Substitutions in an antibody Fv against a Helicobacter single-stranded DNA-binding protein

The target is single-stranded DNA-binding protein from Helicobacter sp. WB40, possibly just one domain of it. Proteins of this family coat and protect exposed DNA strands.

Target sequence: MNKIILCGYLGKDFELVIGKNTYAKTSIAISESREKEGEIVEHTNWIPIIIFGKRAEVAHKYFKKGDKFLGSGKIHTSSFT

Starting Fv: VH: QVQLVQSGAEVKKPGSSVKVSCKASGGSITDQIISWVRQAPGQGLEWMGWIFPFLGTTNYAQKFQGRVIITADESSNTAYMELNSLKSEDTAVYYCAKDEEFPDPDRPGIYLKLIDIWGQGTMVTVSS VL: DIVLTQTPLSLPVSLGDQASISCRSSQSVPPDDLESQIHWYLQKPGQSPKLLIYKVSTRVSGVPDRFSGSGSGTDFTLKISRVEAEDLGVYFCSQLDDNGRETFGAGTKLELK

Predicted starting complex, target first:
Amino acid sequence: MNKIILCGYLGKDFELVIGKNTYAKTSIAISESREKEGEIVEHTNWIPIIIFGKRAEVAHKYFKKGDKFLGSGKIHTSSFT
Amino acid sequence: QVQLVQSGAEVKKPGSSVKVSCKASGGSITDQIISWVRQAPGQGLEWMGWIFPFLGTTNYAQKFQGRVIITADESSNTAYMELNSLKSEDTAVYYCAKDEEFPDPDRPGIYLKLIDIWGQGTMVTVSS
Amino acid sequence: DIVLTQTPLSLPVSLGDQASISCRSSQSVPPDDLESQIHWYLQKPGQSPKLLIYKVSTRVSGVPDRFSGSGSGTDFTLKISRVEAEDLGVYFCSQLDDNGRETFGAGTKLELK
């Protein structure tokens, strides 16, 4: 089973890529707060996300940098960056 | 910079099959369109098909439907094109190629995915 | 299927000449079609093809401004204002159909007289 649920804030507007297949891509900032030595410390993870198909066009049209975004999908890694 | 390195030249007999490999370095093929295009000696370019490895989707030119199989192995970062039932007219240089993203000149935030990165080509000769 | 008809198939030139290459599509390119646009590739002798111009008239970074593309509907043109030795080779137009399938023209060979 490969399922992930993410909630965070968009790092930029979705970029829409068209041709052969359509997808939209951005990054999502996911922050955690922890107490360390009596102080609140925040750590932010930047996760790249890709949305395929018709939902990509919707994402590009309706979401902006800084919007709160809740999504579910699959985690995927590549051999090279 | 992504580079595509193809397997070496092959000589085949009519009726046999060939499988050409296309290994990418400098970037993953997983979320990329990999196309196969051939060029017979002294002739133009003929698109054969493409694969999108992330979804496992393929699209084949009608002329090659039923004879071509395009696959990808994400763990080895390698795409493959297999052409069956070879004939002498299948003698050609076979290219793999990867799309790149190009900004749409008229629409900010929109990109076009176009073939830009080509392998060195693999000569396949079909003769008795 | 889309058919791209290039003319001429061979274009002998002298260095410094103006060159004009035509590509005619069997299907009209609608102005609002995001995918089905004309692109141009150059294949220099002994090399793989390279993208030269995309979306009719937009030059790829590093392509000299002596190359220009134009056209609409079914008729498209690539022009070279002053041919240089590095411009010799075979020029292909390409188009993506509604089903995500590529088509290439037969090519125009730009060669010295």

The site centers on the target strand E15 to I18 and the following loop, G19 to N21, with Y23, K25, F52 and H76 also involved. The antibody's CDR-H3 pairs with that strand through backbone hydrogen bonds, CDR-H2 covers F52, and both chains surround K20. Antibody residues are labelled heavy-chain or light-chain and numbered sequentially along each chain; unlabelled residues belong to the target. All structures here are models, and every stated effect on binding comes from a computed interface score rather than an experiment.

Candidate 1. Heavy-chain I115->Y changes a CDR-H3 residue that only grazes K20. The candidate ranks lower than the starting design. The tyrosine packs against K20, while heavy-chain D99 and light-chain E102 stop doing so. The ring may crowd the lysine's acidic partners.

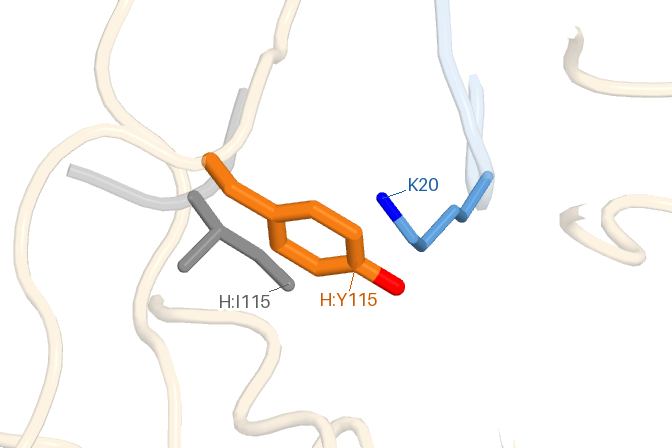
Heavy-chain I115->Y beside K20, with the old side chain gray, the new one orange and target residues blue. Only one of the repeated predictions is pictured each time, with dashes for its possible hydrogen bonds; the text follows the consensus of the predictions, so the two can differ.

Candidate 2. In heavy-chain Y111->F + light-chain G100->Y, the original tyrosine lies against E15 and V17 and makes backbone hydrogen bonds to L16 and I18, while the CDR-L3 glycine hardly reaches K20. Predicted affinity falls. Phenylalanine keeps the tyrosine's contacts, and the new light-chain ring meets G19 and K20. However, heavy-chain D99 and light-chain E102 lose their packing on K20, and light-chain L96 leaves G19. Crowding is again plausible, though the missing hydroxyl could also matter.

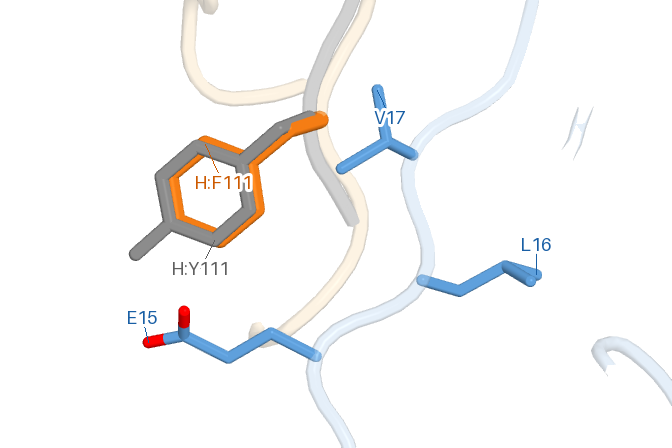
Heavy-chain Y111->F with E15, L16 and V17.

Candidate 3. Heavy-chain I110->L + Y111->K alters neighbors in CDR-H3: the isoleucine rests on L16 and I18, the tyrosine on E15 and V17. This pair is inferior by the score. Lysine keeps the backbone bonds and packing and adds a salt bridge to E15, but leucine loses L16. Like charges also approach each other, heavy-chain E101 near E15 and light-chain E35 near E57. Repulsion and reduced nonpolar cover may outweigh the salt bridge.

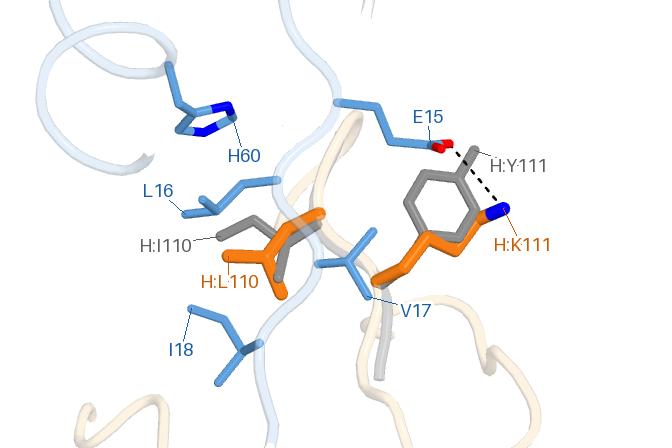
Heavy-chain I110->L + Y111->K with E15, L16, V17, I18 and H60.

Candidate 4. Heavy-chain F54->S replaces a CDR-H2 ring that sits against F52 and H76. The substitution is predicted to diminish binding. Serine leaves F52 and only brushes H76, probably because it is too small and polar to cover these rings.

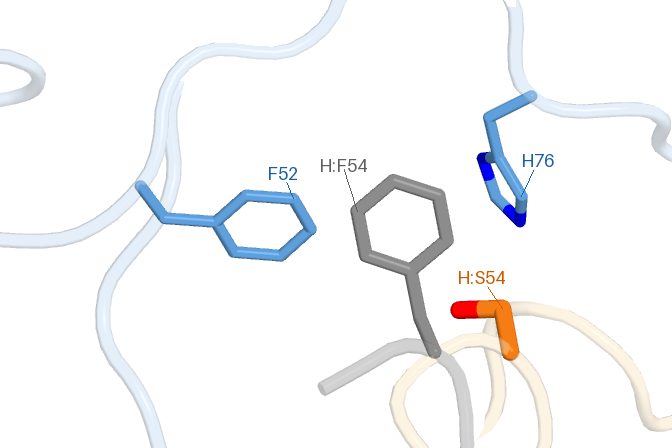
Heavy-chain F54->S with F52 and H76.

Candidate 5. Heavy-chain L55->I + E101->F changes a CDR-H2 leucine touching F52 and a CDR-H3 glutamate that packs on V17, hydrogen bonds to Y23 and forms a salt bridge with K25. The result ranks lower. Isoleucine still meets F52 and phenylalanine still meets V17, but both polar links vanish, despite new packing elsewhere on I50, H60 and S78. Losing those links is the likelier cost, although neither substitution is tested alone.

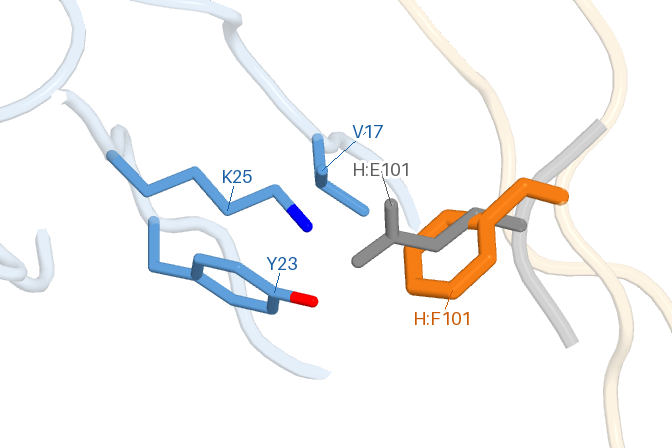
Heavy-chain E101->F with V17, Y23 and K25.

Candidate 6. Heavy-chain I33->D + light-chain E35->L acts on a CDR-H1 isoleucine lying against K20 and a CDR-L1 glutamate in marginal contact with G19 and T22. Predicted affinity rises, and this becomes the running best, with both substitutions carried forward. Aspartate keeps the K20 packing and hydrogen bonds to N21, which heavy-chain W50 now also touches. Leucine settles on I18 and G19, while heavy-chain I110 leaves I18. An acid plausibly suits the lysine-bearing loop and a leucine the nonpolar strand end, but their contributions cannot be separated. Light-chain E102 loses its K20 packing here as in every earlier candidate, so that loss alone does not explain their rankings.

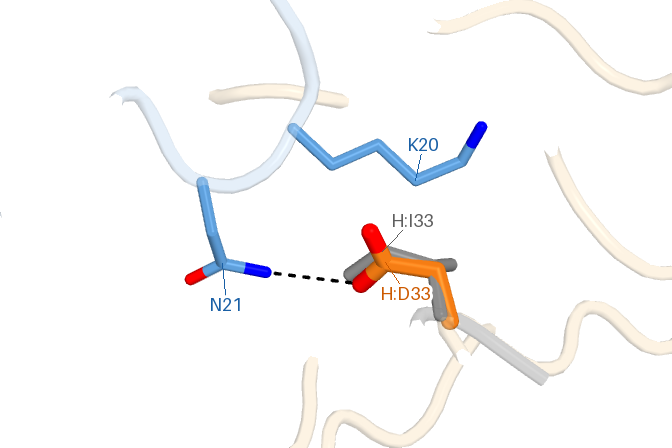
Heavy-chain I33->D with K20 and N21.

Candidate 7. Heavy-chain K113->S shortens a CDR-H3 residue that packs on V17 and Y23 and makes a backbone hydrogen bond to I18. It is superior by the score, and the serine joins the running best. The backbone bond survives, the side-chain packing goes, and heavy-chain E74 in the framework gains a hydrogen bond to H76. The local contacts do not explain the gain. Possibly it helps to remove a long, flexible cation from a surface that already carries K20 and K25.

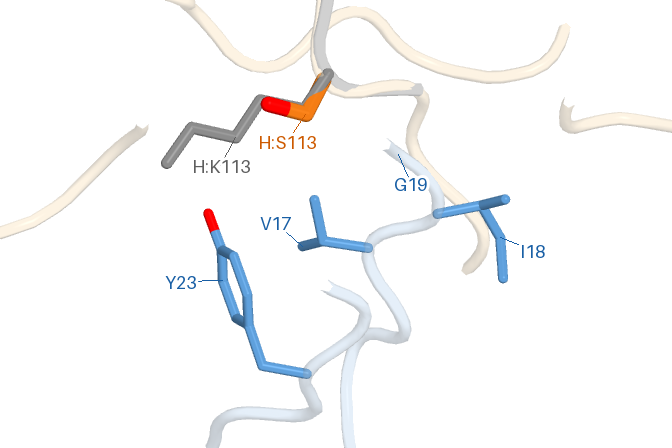
Heavy-chain K113->S with V17, I18, G19 and Y23.

Candidate 8. Light-chain G100->L adds a side chain where glycine scarcely touches K20. The ranking is about level with the running best, which stays as it is. Leucine packs on K20 and heavy-chain S28 reaches F80, but these additions apparently count for little.

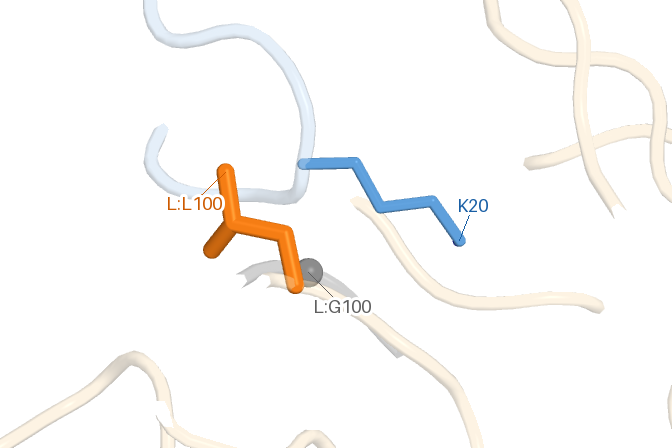
Light-chain G100->L with K20.

Candidate 9. Heavy-chain T57->N + light-chain G100->L combines that leucine with a change to a CDR-H2 threonine at the fringe of N21. Predicted affinity holds roughly steady. Asparagine hydrogen bonds to N21 and leucine again meets K20. The new bond may merely replace one with water.

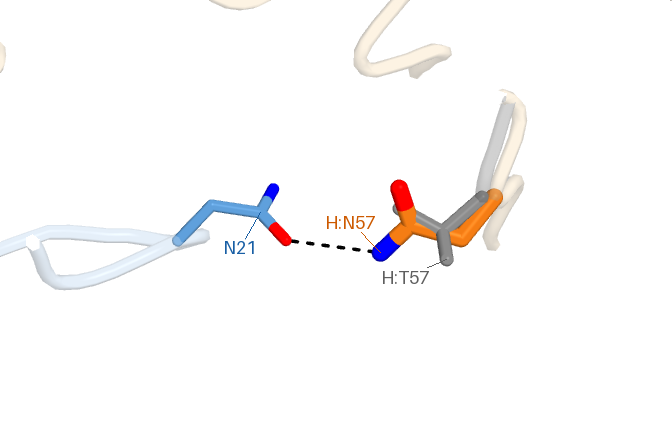
Heavy-chain T57->N with N21.

Candidate 10. Heavy-chain D31->N + light-chain P30->D replaces a CDR-H1 aspartate that skims Y23 and a CDR-L1 proline with no stable target contact. The score hardly separates this from the running best. Asparagine packs on I50, heavy-chain T30 touches H76, and the new aspartate finds no lasting partner. Both substituted positions seem peripheral.

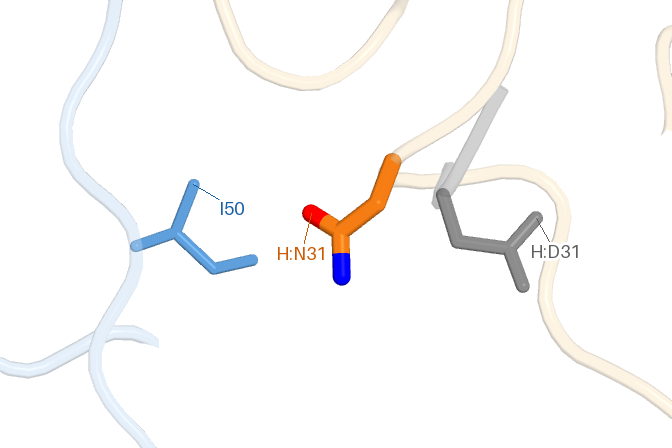
Heavy-chain D31->N with I50.

Candidate 11. Heavy-chain D31->N now stands alone, at the aspartate that skims Y23. It ranks about the same. Asparagine makes only faint contact with Y23 and I50, suggesting that the charge here matters little.

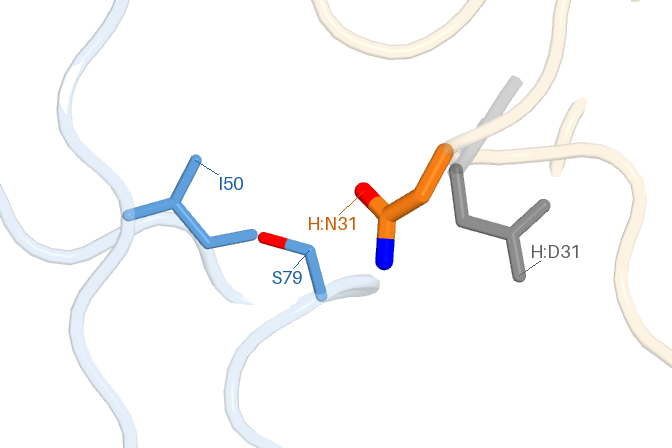
Heavy-chain D31->N with I50 and S79.

Candidate 12. Heavy-chain D33->R reverses the charge of the residue that packs on K20 and hydrogen bonds to N21. Predicted affinity falls sharply. Arginine still bonds to N21, but packs on N21 and Y23 instead of K20, and the link from heavy-chain E74 to H76 disappears. A bulky cation beside K20 probably repels the lysine and disturbs its surroundings. The N21 bond alone is evidently not enough.

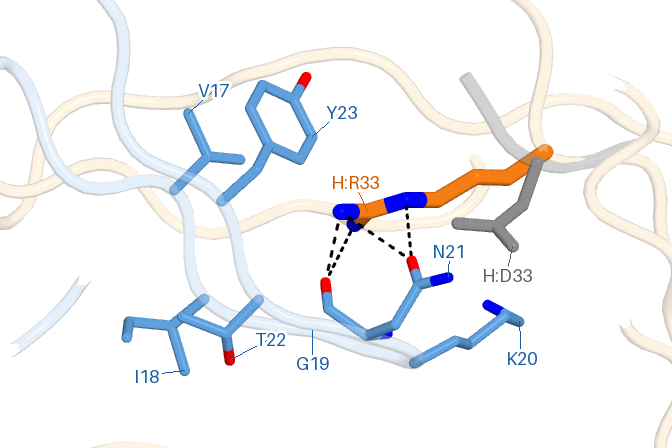
Heavy-chain D33->R with the target segment from V17 to Y23.

Candidate 13. Light-chain S36->N changes a CDR-L1 residue with no persistent target contact. The ranking is essentially unchanged. Asparagine makes no such contact either, as fits a position outside the interface.

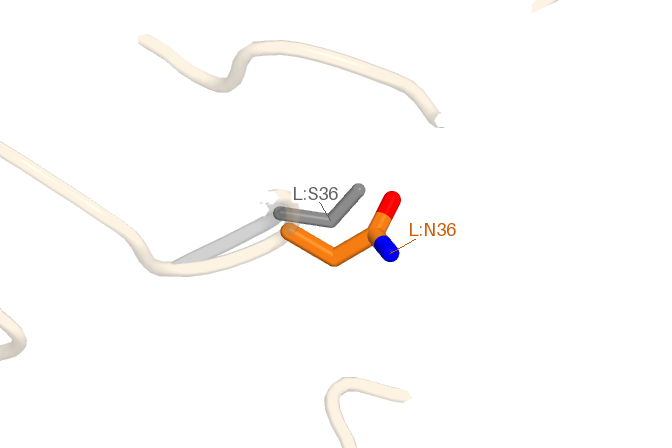
Light-chain S36->N, with no target residue near enough to be drawn.

Candidate 14. Heavy-chain T57->N is taken by itself, at the threonine bordering N21. No clear change in binding is predicted. The hydrogen bond to N21 forms again, reinforcing the impression that it brings little net benefit.

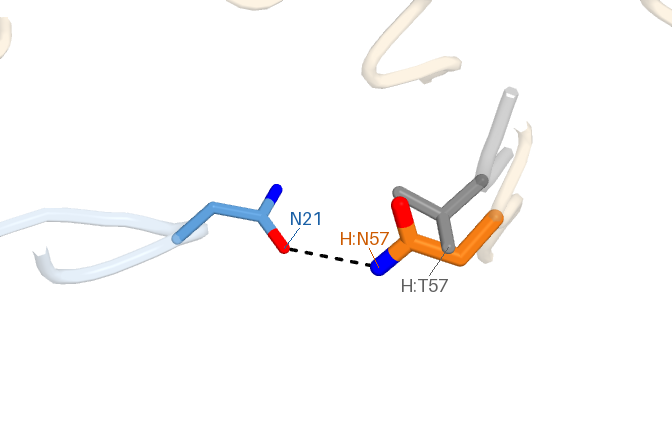
Heavy-chain T57->N with N21.

Candidate 15. Light-chain D97->S + G100->L alters two CDR-L3 residues, an aspartate without a steady target partner and the glycine near K20. The pair is comparable to the running best by the score. Serine stays clear of the target, leucine and light-chain E102 pack on K20, and heavy-chain L55 loses F52. These shifts may be minor, or may cancel.

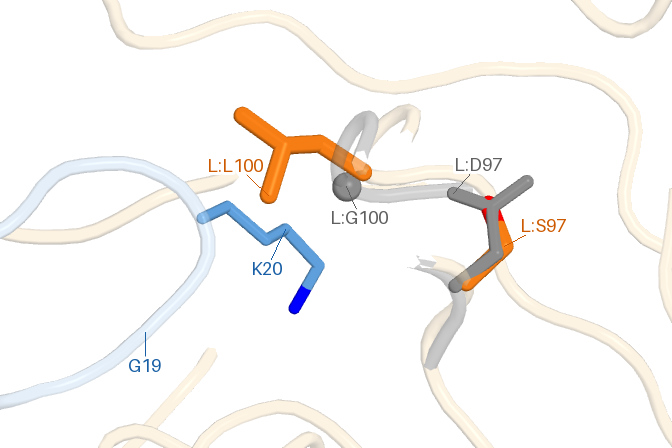
Light-chain D97->S + G100->L with G19 and K20.

Candidate 16. Heavy-chain F54->L returns to the ring lying against F52 and H76. Predicted affinity barely moves. Leucine retains both contacts, and heavy-chain T30 also meets H76. Set beside the serine of candidate 4, this suggests that the position needs nonpolar bulk more than aromaticity.

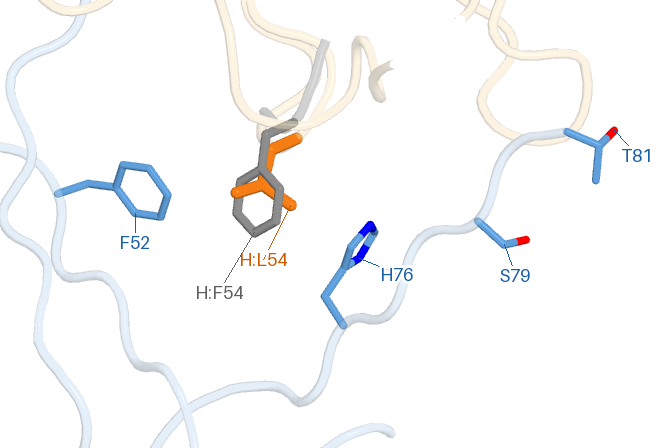
Heavy-chain F54->L with F52, H76, S79 and T81.

Candidate 17. Heavy-chain D31->N + F54->L joins the substitutions at the aspartate near Y23 and the ring on F52 and H76. It ranks alongside the running best and is not kept. Leucine preserves the packing, asparagine grazes I50, and heavy-chain S28 gains a hydrogen bond to S78 and contact with F80. These outlying contacts again seem to add little.

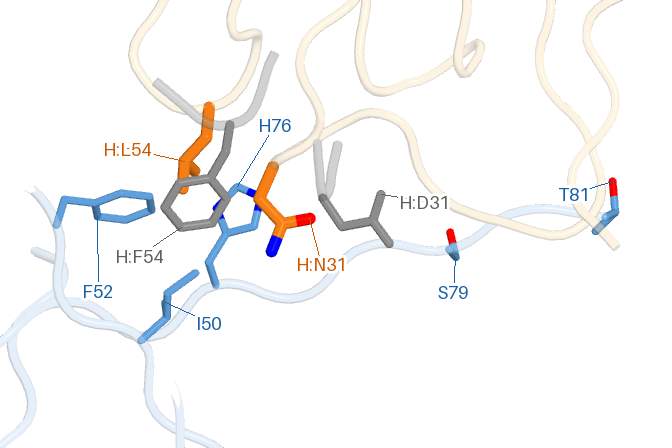
Heavy-chain D31->N + F54->L with I50, F52, H76, S79 and T81.

The overall best is candidate 7, which carries heavy-chain I33->D + heavy-chain K113->S + light-chain E35->L. It ranks far higher than the starting design, although its modelled interface is only moderately confident.

Final Fv: VH: QVQLVQSGAEVKKPGSSVKVSCKASGGSITDQDISWVRQAPGQGLEWMGWIFPFLGTTNYAQKFQGRVIITADESSNTAYMELNSLKSEDTAVYYCAKDEEFPDPDRPGIYLSLIDIWGQGTMVTVSS VL: DIVLTQTPLSLPVSLGDQASISCRSSQSVPPDDLLSQIHWYLQKPGQSPKLLIYKVSTRVSGVPDRFSGSGSGTDFTLKISRVEAEDLGVYFCSQLDDNGRETFGAGTKLELK

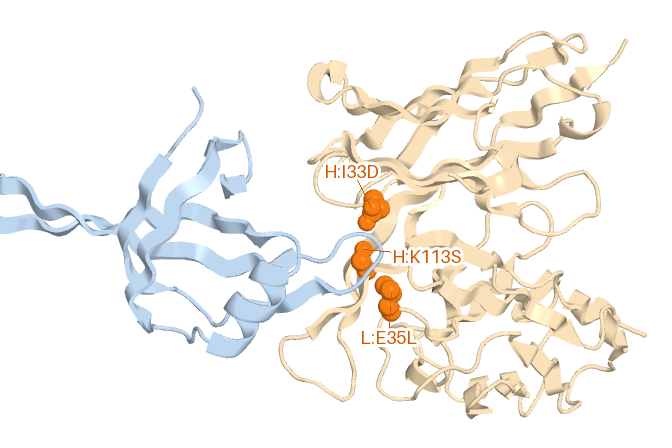
The final complex, with the target pale blue, the antibody pale orange and side chains that differ from the start as orange spheres.

The predictions favor a CDR-H3 that pairs with the target strand, using the backbones of heavy-chain G109, Y111 and S113 to bond to L16 and I18. Tyrosine at heavy-chain 111 also covers E15 and V17, and serine is preferred to lysine at heavy-chain 113. Acids suit the target's lysines: heavy-chain D99 forms a salt bridge with K20, heavy-chain D33 lies against K20 while bonding to N21, and heavy-chain E101 engages K25 and Y23. Nonpolar side chains supply the rest, with heavy-chain W50 and light-chain L96 against K20, light-chain L34 and L35 over I18 and G19, and heavy-chain F52, F54 and L55 on the target's F52. Leucine serves about as well as phenylalanine at heavy-chain 54.

The predictions most strongly disfavor arginine at heavy-chain 33. They also argue against serine at heavy-chain 54 and added tyrosines around K20 and, less certainly, against giving up the acid at heavy-chain 101. Extra contacts from heavy-chain 31 or 57, or from leucine at light-chain 100, bring no clear predicted gain.